# A Nanobody Against an Actinomycete DNA Alkylation Repair Enzyme

The binder covers a largely helical surface of a DNA alkylation repair enzyme from Actinomycetes, where aromatic side chains lie among acidic and basic ones. All structures and binding changes described here come from computation rather than measurement.

Target sequence: MSVTGAGTAGEPRSALADEVMGRLTASYAAAADPARAAAARAYMKDVAPFLGIPTPERRVLSRAVLQGTPRPDEDDCTALALRCWRLPEREYHYFAVDYLRRHAGRLSSGFLPVARHLVRTVSWWDTVDLLAAHVVGGLVAADRGLAAEMDVWIADDDLWVVRTALLHQLRHKERTDTARLFAYCLRQSGHGDFFVRKAIGWCLREYAKTDPDAVRDFLERERGRFAPLSVREALKNITARHSGAGARRPAVPHAGPRPPRTV

Starting nanobody: QVQLVESGGGLVQPRGSLRLSCAASGFTFGIYYMSWYRQAPGKEREMVSTINFLSGSTNYSDSVKGRFTISRDNAKNTVYLHMNSLKPEDTAVYYCNADTMYSDPWGQGTQVTVSS

Here is the predicted structure of the unmutated complex.
């Protein structure tokens, strides 16, 4: 199914989504807190309005909303996610992402166009990163042929699609396609945007937990092509066993070598 | 943003146990990682353990693997380092660090001393 103009032709019917949306909107609206909403909206740079429900409370409400509901099929997941995304308040988008994360193993490769739509709609790091790591990454892990689609996404003009391609392997560990990981970082090494530069650093940092020597070797060859932010992030958690380059040495200027040693 | 306060340090005998806490306050929604680092006198600061808030995955340095456990509570405001089978070489100031989208603040540190 092609998802174009979300909430229009092509959205599947779902009795489950009808029921859940009724419970969800009633429950979340009752929990709204204007002062917390203002703070959350400001933190997310006004990308969307908020209800003001902190994540722990929101998840308690979500469990109650879903109590007794049957296991969804892919059409149910699609309908629910699209309906949540049409609501303005960000907590509904978080509900949809949590729901998709919970049921990611039930989604086929045919869900990728829906995931792309969600990534590109009311885009910010809070939804995009979860979609990348859990949904898109889960789809690619289950069907490695989707790596060809990630080769298209890394070249997209939408930075959030690019960031998704950079981050989709965050959970793949030993199953990481290292050649693609490094190629994607190089493909976007000249990008000026903070979120792309940060994603380059982050995906390398996470992979370094699995193979720190591969990341060190890559950066020894290529670090001159990357923004300092990307390199600093990539090396943040690499241990110092084989070189000093990977250690979190020097650190914060105010907490330089002296304070950490004496405190 | 985010402020971090460590607690739970102290003097402990070899093979003893200790639990460090790092309480996060401020806008904690955007935390991606929380980590424990340590720095012994005359040594470089080293990573001890990290937990990924996005995936739940944990990581440990080889020197503590099997002895230390990082965990967080359901509220996501506090991270723990459960330290077992402590050795004199674990003596250090232990720092909590959070990574958020815009900053990666540090705590002030808490001293752990394992008597020899």
């Amino acid at each position: 199914m092609s998802v174009t103009g979300a909430g229009t032709a092509g959205e599947p019917r779902s009795a489950l989504a009808d029921e859940v949306m009724g419970r969800l909107t009633a429950s979340y609206a009752a929990a709204a807190d204007p002062a917390r909403a203002a703070a959350a909206r400001a933190y997310m740079k006004d990308v969307a309005p908020f209800l003001g429900i902190p994540t722990p409370e929101r998840r308690v409400l979500s469990r109650a909303v879903l109590q007794g509901t049957p296991r969804p099929d892919e059409d149910d997941c699609t309908a629910l996610a699209l309906r949540c995304w049409r609501l303005p308040e960000r907590e509904y988008h978080y509900f949809a992402v949590d729901y998709l994360r919970r049921h990611a193993g039930r989604l086929s490769s045919g869900f990728l166009p829906v995931a792309r739509h969600l990534v590109r709609t009311v885009s910010w790091w809070d939804t995009v990163d979860l979609l990348a790591a859990h949904v898109v990454g889960g789809l690619v892990a289950a069907d490695r042929g989707l790596a060809a689609e990630m080769d298209v996404w890394i070249a997209d003009d939408d930075l959030w699609v690019v960031r998704t391609a950079l981050l989709h392997q965050l959970r793949h560990k030993e199953r990481t396609d290292t050649a693609r990981l490094f190629a994607y970082c190089l493909r976007q090494s000249g990008h000026g945007d903070f979120f792309v530069r940060k994603a380059i650093g982050w995906c390398l940092r996470e992979y370094a937990k699995t193979d720190p020597d591969a990341v060190r070797d890559f950066l020894e060859r290529e670090r001159g092509r990357f923004a300092p932010l990307s390199v600093r992030e990539a090396l943040k958690n690499i241990t110092a066993r084989h070189s000093g380059a990977g250690a979190r040495r020097p650190a914060v200027p105010h907490a330089g070598p002296r304070p950490p040693r004496t405190v | 943003q985010v402020q971090l306060v460590e607690s739970g340090g102290g003097l402990v005998q070899p093979r003893g146990s200790l639990r460090l806490s790092c309480a996060a306050s401020g806008f904690t929604f955007g935390i991606y990682y929380m980590s424990w680092y340590r720095q012994a006198p005359g040594k470089e600061r080293e990573m001890v353990s990290t937990i990924n808030f996005l995936s739940g995955s944990t990581n440990y340095s080889d020197s503590v693997k099997g002895r230390f456990t990082i965990s967080r509570d359901n509220a996501k405001n506090t991270v723990y380092l459960h330290m077992n089978s402590l050795k004199p070489e674990d003596t250090a100031v232990y720092y909590c660090n959070a990574d958020t989208m815009y900053s990666d603040p540090w705590g002030q540190g808490t001293q752990v001393t394992v008597s020899s």

Numbering is sequential along each chain rather than following an antibody scheme. Initially, the binder's CDR1 stretches from target Tyr43 and Met44 to Trp202, CDR2 lies by target Leu130, Arg171 and Glu206, and CDR3 meets target Trp125, Phe195 and Lys236. Each candidate is compared with its parent, the best design up to that point.

## Tyr32→Val + Asn59→Glu + Asp99→Glu

The binder is altered by Tyr32→Val + Asn59→Glu + Asp99→Glu, and its predicted grip stays about the same. In CDR1, valine keeps tyrosine's contact with target Trp202 but loses the packing on Trp125 and the hydrogen bond to Asp129. Glu59 in CDR2 only grazes target Lys209, while Glu99 in CDR3 preserves the salt bridges to target Arg205 and Lys236. The pose shifts and binder Leu54 reaches target Leu170, perhaps offsetting the losses. The parent is retained.

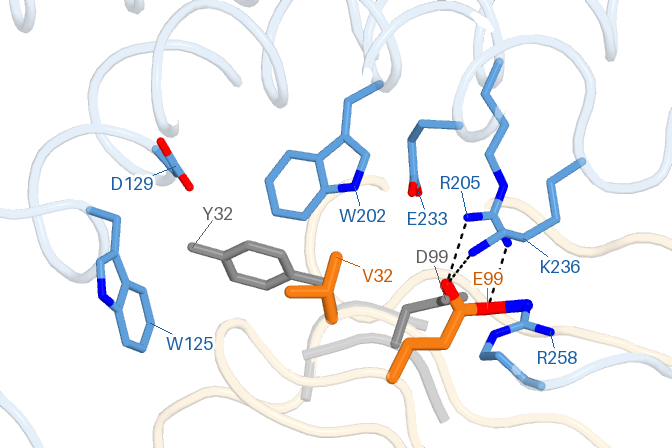
Asp99→Glu and Tyr32→Val near target Trp125, Asp129, Trp202, Arg205 and Lys236, with old side chains gray, new ones orange and target residues blue. Only one of the repeated predictions is pictured each time, with dashes for its possible hydrogen bonds; only those that persist from model to model count as bonds in the text.

## Tyr32→Leu

Swapped into the parent, Tyr32→Leu impairs predicted binding and is discarded. Leucine still touches target Trp202 but no longer packs on Trp125, and it has no hydroxyl to offer Asp129. With no accompanying mutation to compensate, the aromatic ring, the hydroxyl or both appear to matter.

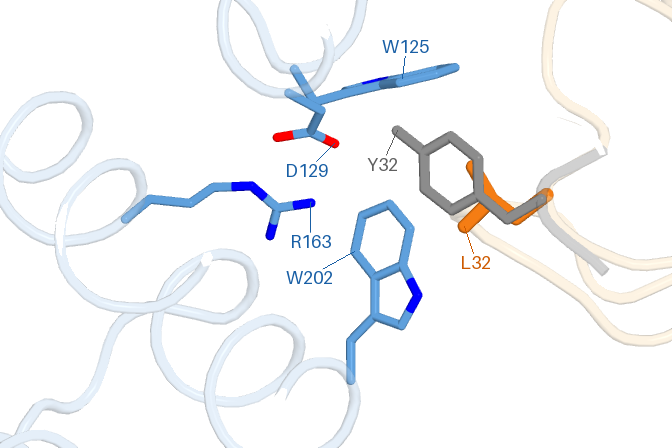
Tyr32→Leu beside target Trp125, Asp129 and Trp202.

## Tyr33→Asn + Thr50→Gln + Asn97→Gly

When Tyr33→Asn + Thr50→Gln + Asn97→Gly is applied, binding is expected to weaken greatly, and the candidate cannot be placed reliably. The parent's Tyr33, in CDR1, packs against target Trp202, Arg205 and Glu206 and hydrogen-bonds to Trp202 and Glu206. Thr50 (CDR2) and Asn97 (CDR3) make little or no contact, so the lost ring is the likeliest cause, though it is not isolated.

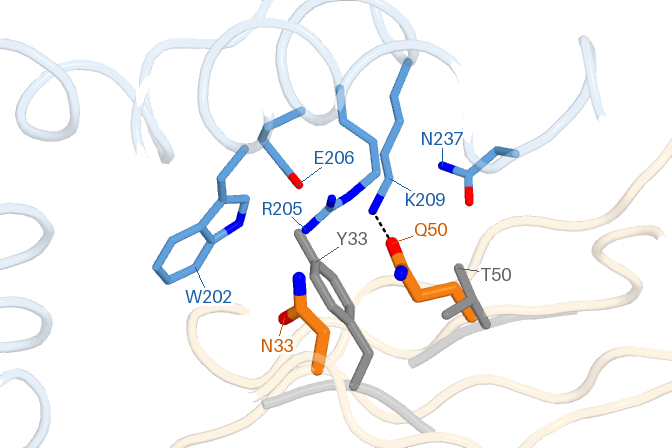
Tyr33→Asn and Thr50→Gln with target Trp202, Arg205, Glu206 and Lys209.

## Ser55→Thr

The binder receives Ser55→Thr, which tightens its predicted grip. This CDR2 position rests on target Arg171 before and after, so the contacts do not explain the gain. Threonine's extra methyl group may fill the space better or steady the loop. The candidate becomes the parent.

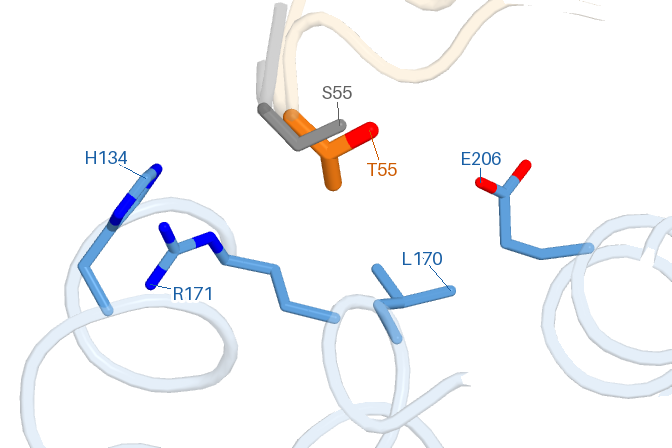
Ser55→Thr near target His134, Leu170, Arg171 and Glu206.

## Tyr33→Ser + Tyr102→Asp + Asp104→Ala

Introduced together, Tyr33→Ser + Tyr102→Asp + Asp104→Ala severely impair predicted binding and leave no trustworthy pose. Serine removes the ring lying on target Trp202 and Arg205. In CDR3, aspartate replaces a tyrosine that packs on target Lys45 and hydrogen-bonds to Trp125, and alanine cannot form the salt bridge to target Lys236. Any of these losses could contribute.

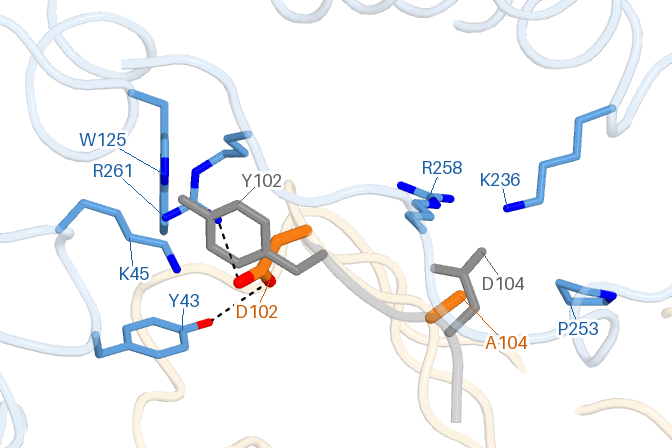
Tyr102→Asp and Asp104→Ala with target Tyr43, Lys45, Trp125 and Lys236.

## Asn52→His + Thr55→Phe + Thr100→Trp

With Asn52→His + Thr55→Phe + Thr100→Trp, binding is expected to fall sharply, and the pose is uncertain. In the parent's CDR2, Asn52 hydrogen-bonds to target Glu206 and Thr55 rests on target Arg171, while Thr100 in CDR3 brushes target Lys198. Each gives way to a larger ring, so crowding is plausible.

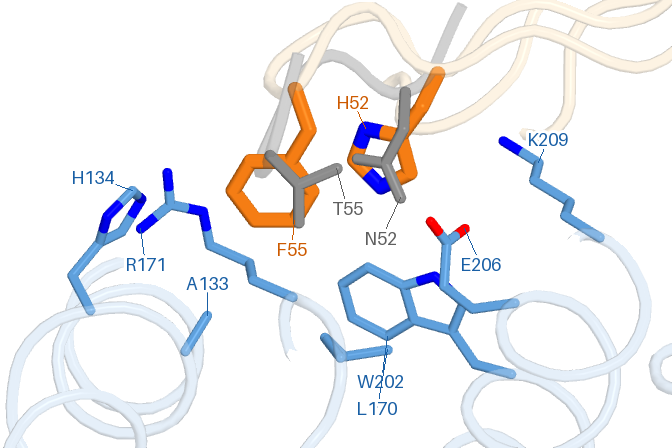
Thr55→Phe and Asn52→His near target Leu170, Arg171, Trp202 and Glu206.

## Thr50→Ser + Ser103→Asn + Asp104→Ser

The binder is altered by Thr50→Ser + Ser103→Asn + Asp104→Ser, and its modelled grip tightens. Ser50 remains marginal, Asn103 in CDR3 makes no lasting contact, and Ser104 gives up the salt bridge to target Lys236. The gains appear elsewhere: binder Tyr32 packs on target Asp129, binder Thr55 hydrogen-bonds to target Glu206, and binder Tyr102 packs on target Phe195. Better seating may outweigh an exposed ion pair, although no single mutation can be credited. All three are carried forward.

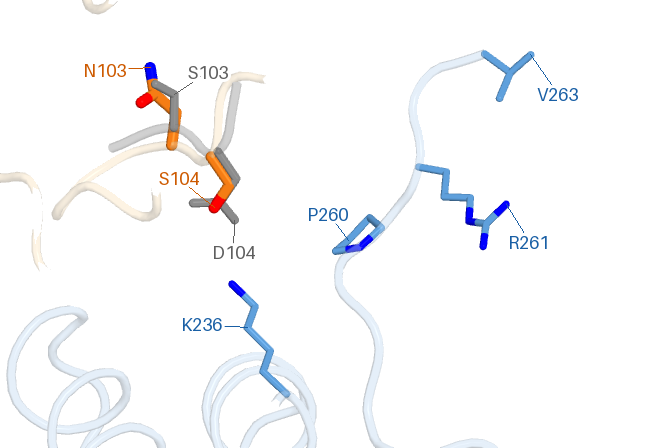
Asp104→Ser and Ser103→Asn near target Lys236 and Arg261.

## Phe29→Met + Tyr33→Trp + Ser104→Asp

Swapped into the parent, Phe29→Met + Tyr33→Trp + Ser104→Asp leave predicted binding essentially unchanged. Met29 in CDR1 keeps target Met44 and trades Ala40 and Tyr43 for Tyr94. Trp33 covers target Trp202 and Arg205 without tyrosine's hydrogen bonds. Asp104 restores the bridge to target Lys236 but sits near the like-charged Glu233, and binder Tyr102 leaves target Phe195. Gains and losses may cancel, and the parent stands.

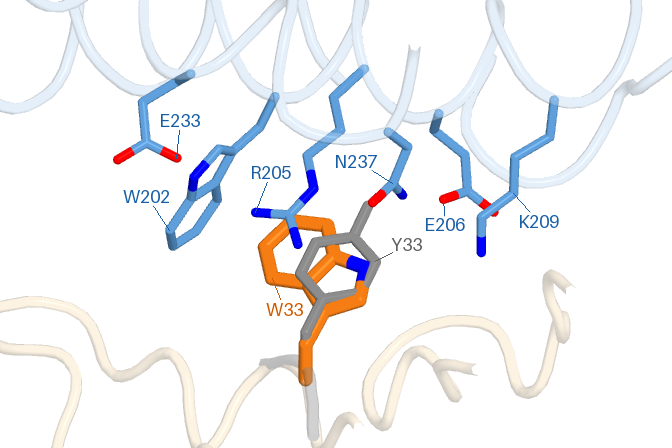
Tyr33→Trp with target Trp202, Arg205 and Glu206.

## Phe27→Leu + Tyr32→Ser + Thr58→Leu

When Phe27→Leu + Tyr32→Ser + Thr58→Leu is applied, binding is expected to weaken. Leu27 in CDR1 keeps target Tyr43 but loses Ala39. Ser32 is apparently too short for target Trp125 and Asp129, retaining only Trp202. Position 58 in CDR2 stays peripheral, although neighbouring Ser57 loses its backbone hydrogen bond to target Lys209. Thinner CDR1 packing is a reasonable explanation.

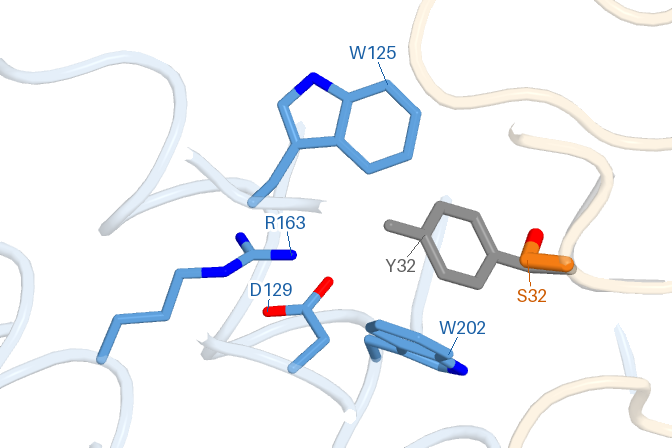
Tyr32→Ser beside target Trp125, Asp129 and Trp202.

## Gly30→Val + Thr58→Gln + Thr100→Ile

The binder takes on Gly30→Val + Thr58→Gln + Thr100→Ile, and its predicted grip loosens greatly. Val30 in CDR1 packs on target Trp125, Asp126 and Leu130, where glycine made little contact, while Gln58 and Ile100 contribute almost nothing. The pose shifts, however, parting binder Phe27, Leu54 and Asn59 from target Tyr43, Ala133 and Lys209, respectively. The branched valine may act as a wedge, adding local contact at the expense of the overall fit.

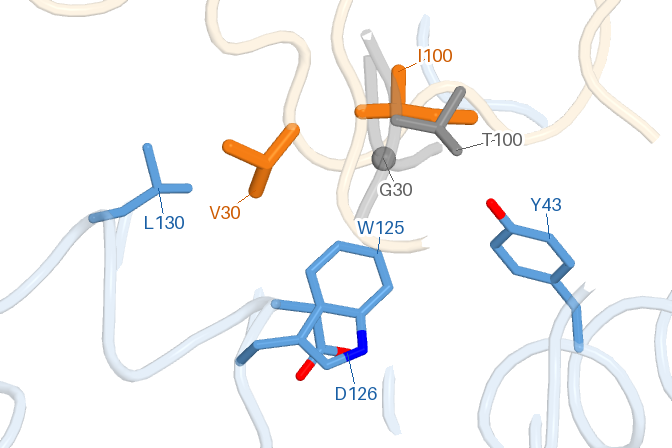
Gly30→Val and Thr100→Ile with target Tyr43, Trp125, Asp126 and Leu130.

## Tyr32→Ile + Asn52→Tyr + Met101→Asp

Placed in the parent, Tyr32→Ile + Asn52→Tyr + Met101→Asp severely impair computed binding, and no dependable pose emerges. Met101 in CDR3 normally lies against target Trp125, Phe194 and Phe195, a nonpolar setting where a carboxylate is probably costly. Isoleucine also cannot hydrogen-bond to target Asp129, and tyrosine adds bulk beside target Glu206.

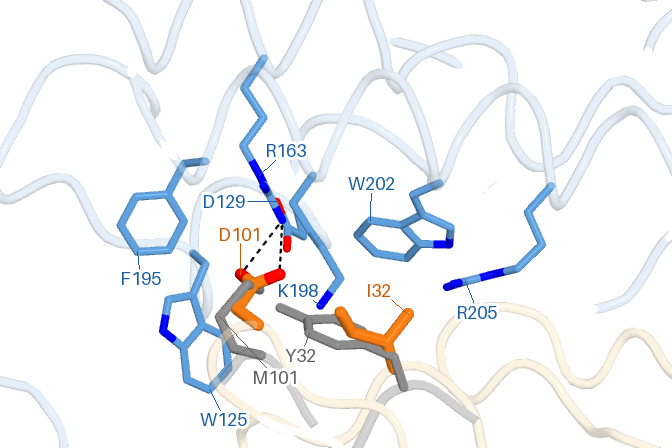
Met101→Asp and Tyr32→Ile among target Trp125, Asp129, Phe195 and Trp202.

## Phe29→Tyr + Tyr32→Phe + Met101→Val

Under Phe29→Tyr + Tyr32→Phe + Met101→Val, binding is expected to weaken greatly. Tyr29 keeps target Tyr43 and Met44 but loses Ala40. Phe32 loses target Asp129 and Trp125 despite keeping a ring, suggesting that the hydroxyl helps position it. The shorter Val101 misses target Phe194, and binder Tyr102 loses its interactions with target Trp125 and Phe195. These conservative mutations together seem to loosen the fit around the target's aromatic cluster.

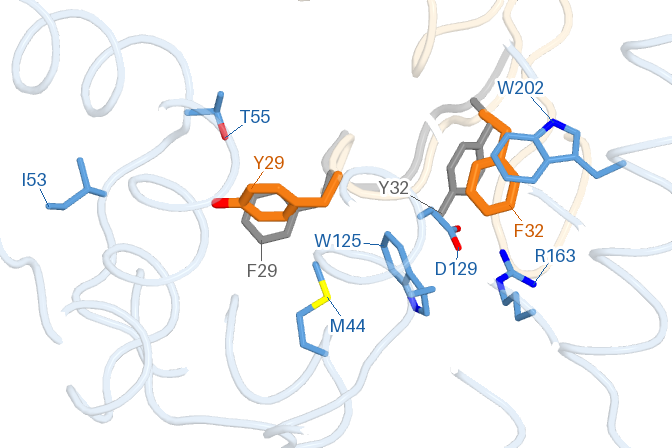
Phe29→Tyr and Tyr32→Phe with target Met44, Trp125, Asp129 and Trp202.

## Tyr32→Phe + Thr58→Tyr + Tyr102→Asn

The binder is altered by Tyr32→Phe + Thr58→Tyr + Tyr102→Asn, and its modelled grip is much weaker. Phe32 again holds only target Trp202, and Tyr58 finds no stable partner. Asn102 merely grazes target Tyr43, whereas tyrosine packed on Trp125, Phe194 and Phe195 and hydrogen-bonded to Trp125. A small amide presumably cannot cover that surface.

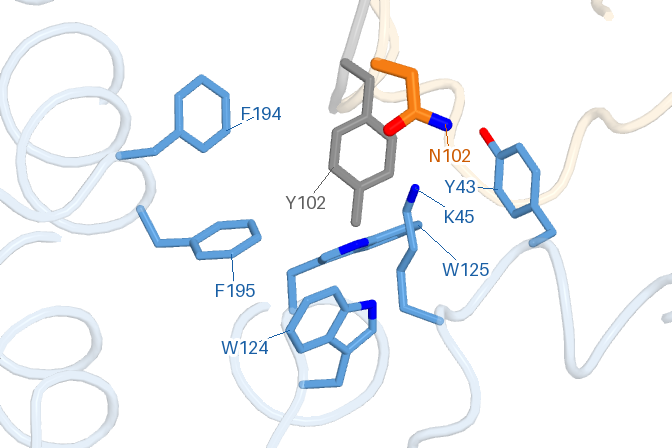
Tyr102→Asn near target Tyr43, Trp125, Phe194 and Phe195.

## Tyr33→Met

On its own, Tyr33→Met severely impairs predicted binding. Methionine keeps target Arg205 but loses the packing on Trp202 and the hydrogen bonds to Trp202 and Glu206. Binder Ser57 and Tyr102 also lose contacts. Tryptophan lacked the same hydrogen bonds yet was tolerated alongside other mutations, so a broad ring against target Trp202 is probably what matters most.

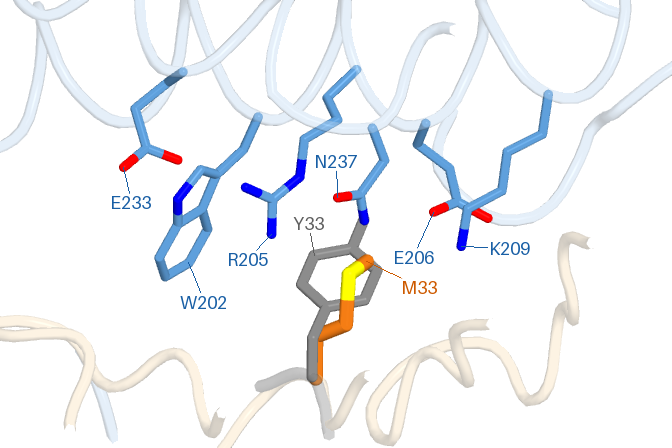
Tyr33→Met with target Trp202, Arg205 and Glu206.

## Tyr32→Val + Ser35→Gly + Tyr102→Ser

When Tyr32→Val + Ser35→Gly + Tyr102→Ser is applied, binding is expected to drop steeply. Val32 retains only target Trp202, and Gly35 in CDR1 loses a faint contact with target Arg205. Ser102 leaves the aromatic cluster, and binder Met101 slips off target Phe194. New contacts with target Lys236 and Asn237 do not make up the difference. Since Val32 appeared earlier in a neutral candidate, suspicion falls mainly on position 102, although the backgrounds differ.

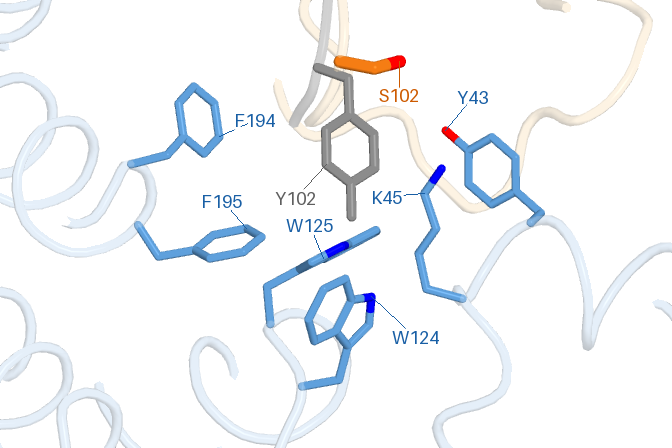
Tyr102→Ser near target Trp125, Phe194 and Phe195.

## Tyr33→Leu + Thr55→Ser + Tyr102→Arg

The binder receives Tyr33→Leu + Thr55→Ser + Tyr102→Arg, which greatly loosens its predicted grip and leaves its placement unresolved. Leucine removes the ring from target Trp202, and serine reverses the earlier gain beside target Arg171. Arginine replaces the tyrosine on target Phe194 and Phe195, possibly bringing its positive charge near target Lys45. Their separate costs are unknown.

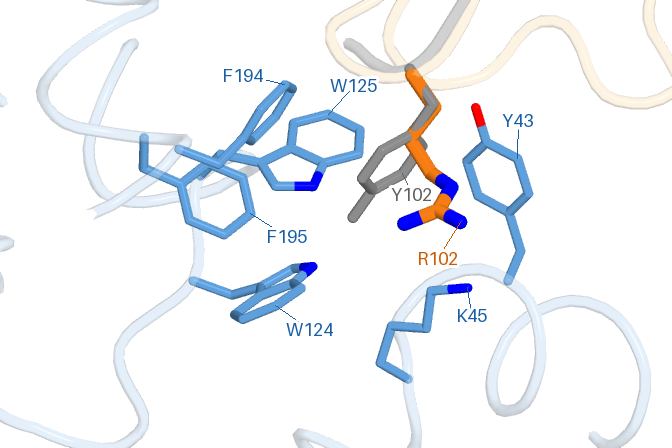
Tyr102→Arg, overlaid on the parent's pose, with target Lys45, Trp125, Phe194 and Phe195.

## Phe29→Met + Tyr33→Trp + Asn52→Leu

Swapped into the parent, Phe29→Met + Tyr33→Trp + Asn52→Leu boost predicted binding. Met29 keeps only target Met44, Trp33 covers target Trp202 and Arg205, and Leu52 packs on target Glu206 instead of hydrogen-bonding to it. As the pose shifts, binder Ser57 gains a hydrogen bond to target Lys209, while binder Thr55 releases target Leu170 and Glu206. Met29 and Trp33 were neutral in combination with Asp104, so Leu52, the retained Ser104 or their interplay with that pair may explain the difference. The candidate is adopted.

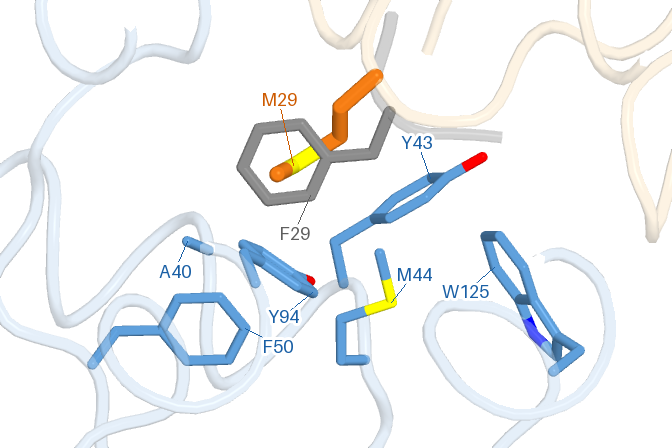
Phe29→Met near target Ala40, Tyr43, Met44 and Tyr94.

## The resulting design and what the target wants

The best design carries Phe29→Met + Tyr33→Trp + Thr50→Ser + Asn52→Leu + Ser55→Thr + Ser103→Asn + Asp104→Ser. It is predicted to bind far better than the starting nanobody, with a confidently modelled interface.

Final sequence: QVQLVESGGGLVQPRGSLRLSCAASGFTMGIYWMSWYRQAPGKEREMVSSILFLTGSTNYSDSVKGRFTISRDNAKNTVYLHMNSLKPEDTAVYYCNADTMYNSPWGQGTQVTVSS

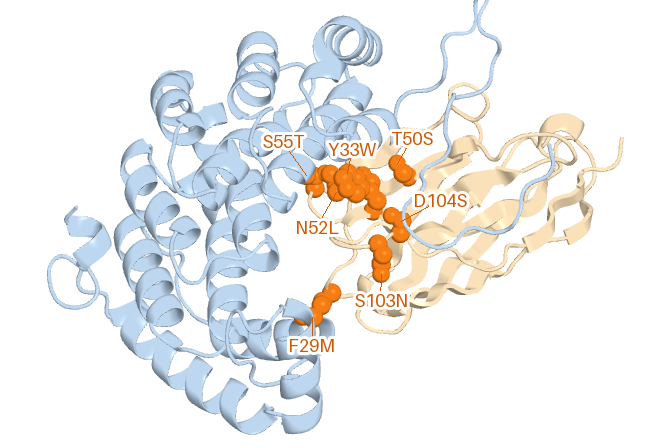
The final complex, with the target pale blue, the binder pale orange and side chains that differ from the start as orange spheres.

The predictions favor a binder built around the target's aromatic residues. Binder position 33 needs a large ring, tyrosine or tryptophan, against target Trp202 and Arg205. Position 32 is best left as tyrosine, which links target Trp125, Asp129 and Trp202. The long, nonpolar Met101 and aromatic Tyr102 cover target Phe194 and Phe195 and meet Trp125, although neither is tested alone.

Around this core, binder Phe27 and Met29 supply nonpolar contact with target Tyr43 and Met44. In CDR2, threonine is preferred to serine at 55, leucine is accommodated at 52, Leu54 packs by target Leu130, and Ser57 hydrogen-bonds to target Glu206 and Lys209. An acidic residue at binder position 99 pairs with target Arg205 and Lys236 in both forms tried, whereas the acid at 104 is dispensable.

The predictions argue against nonaromatic residues at binder positions 33 and 102 and against shortening or charging Met101. With less certainty, because these mutations occur only in combinations, they also disfavor added bulk at 30 and 100 and rings at 52 and 55.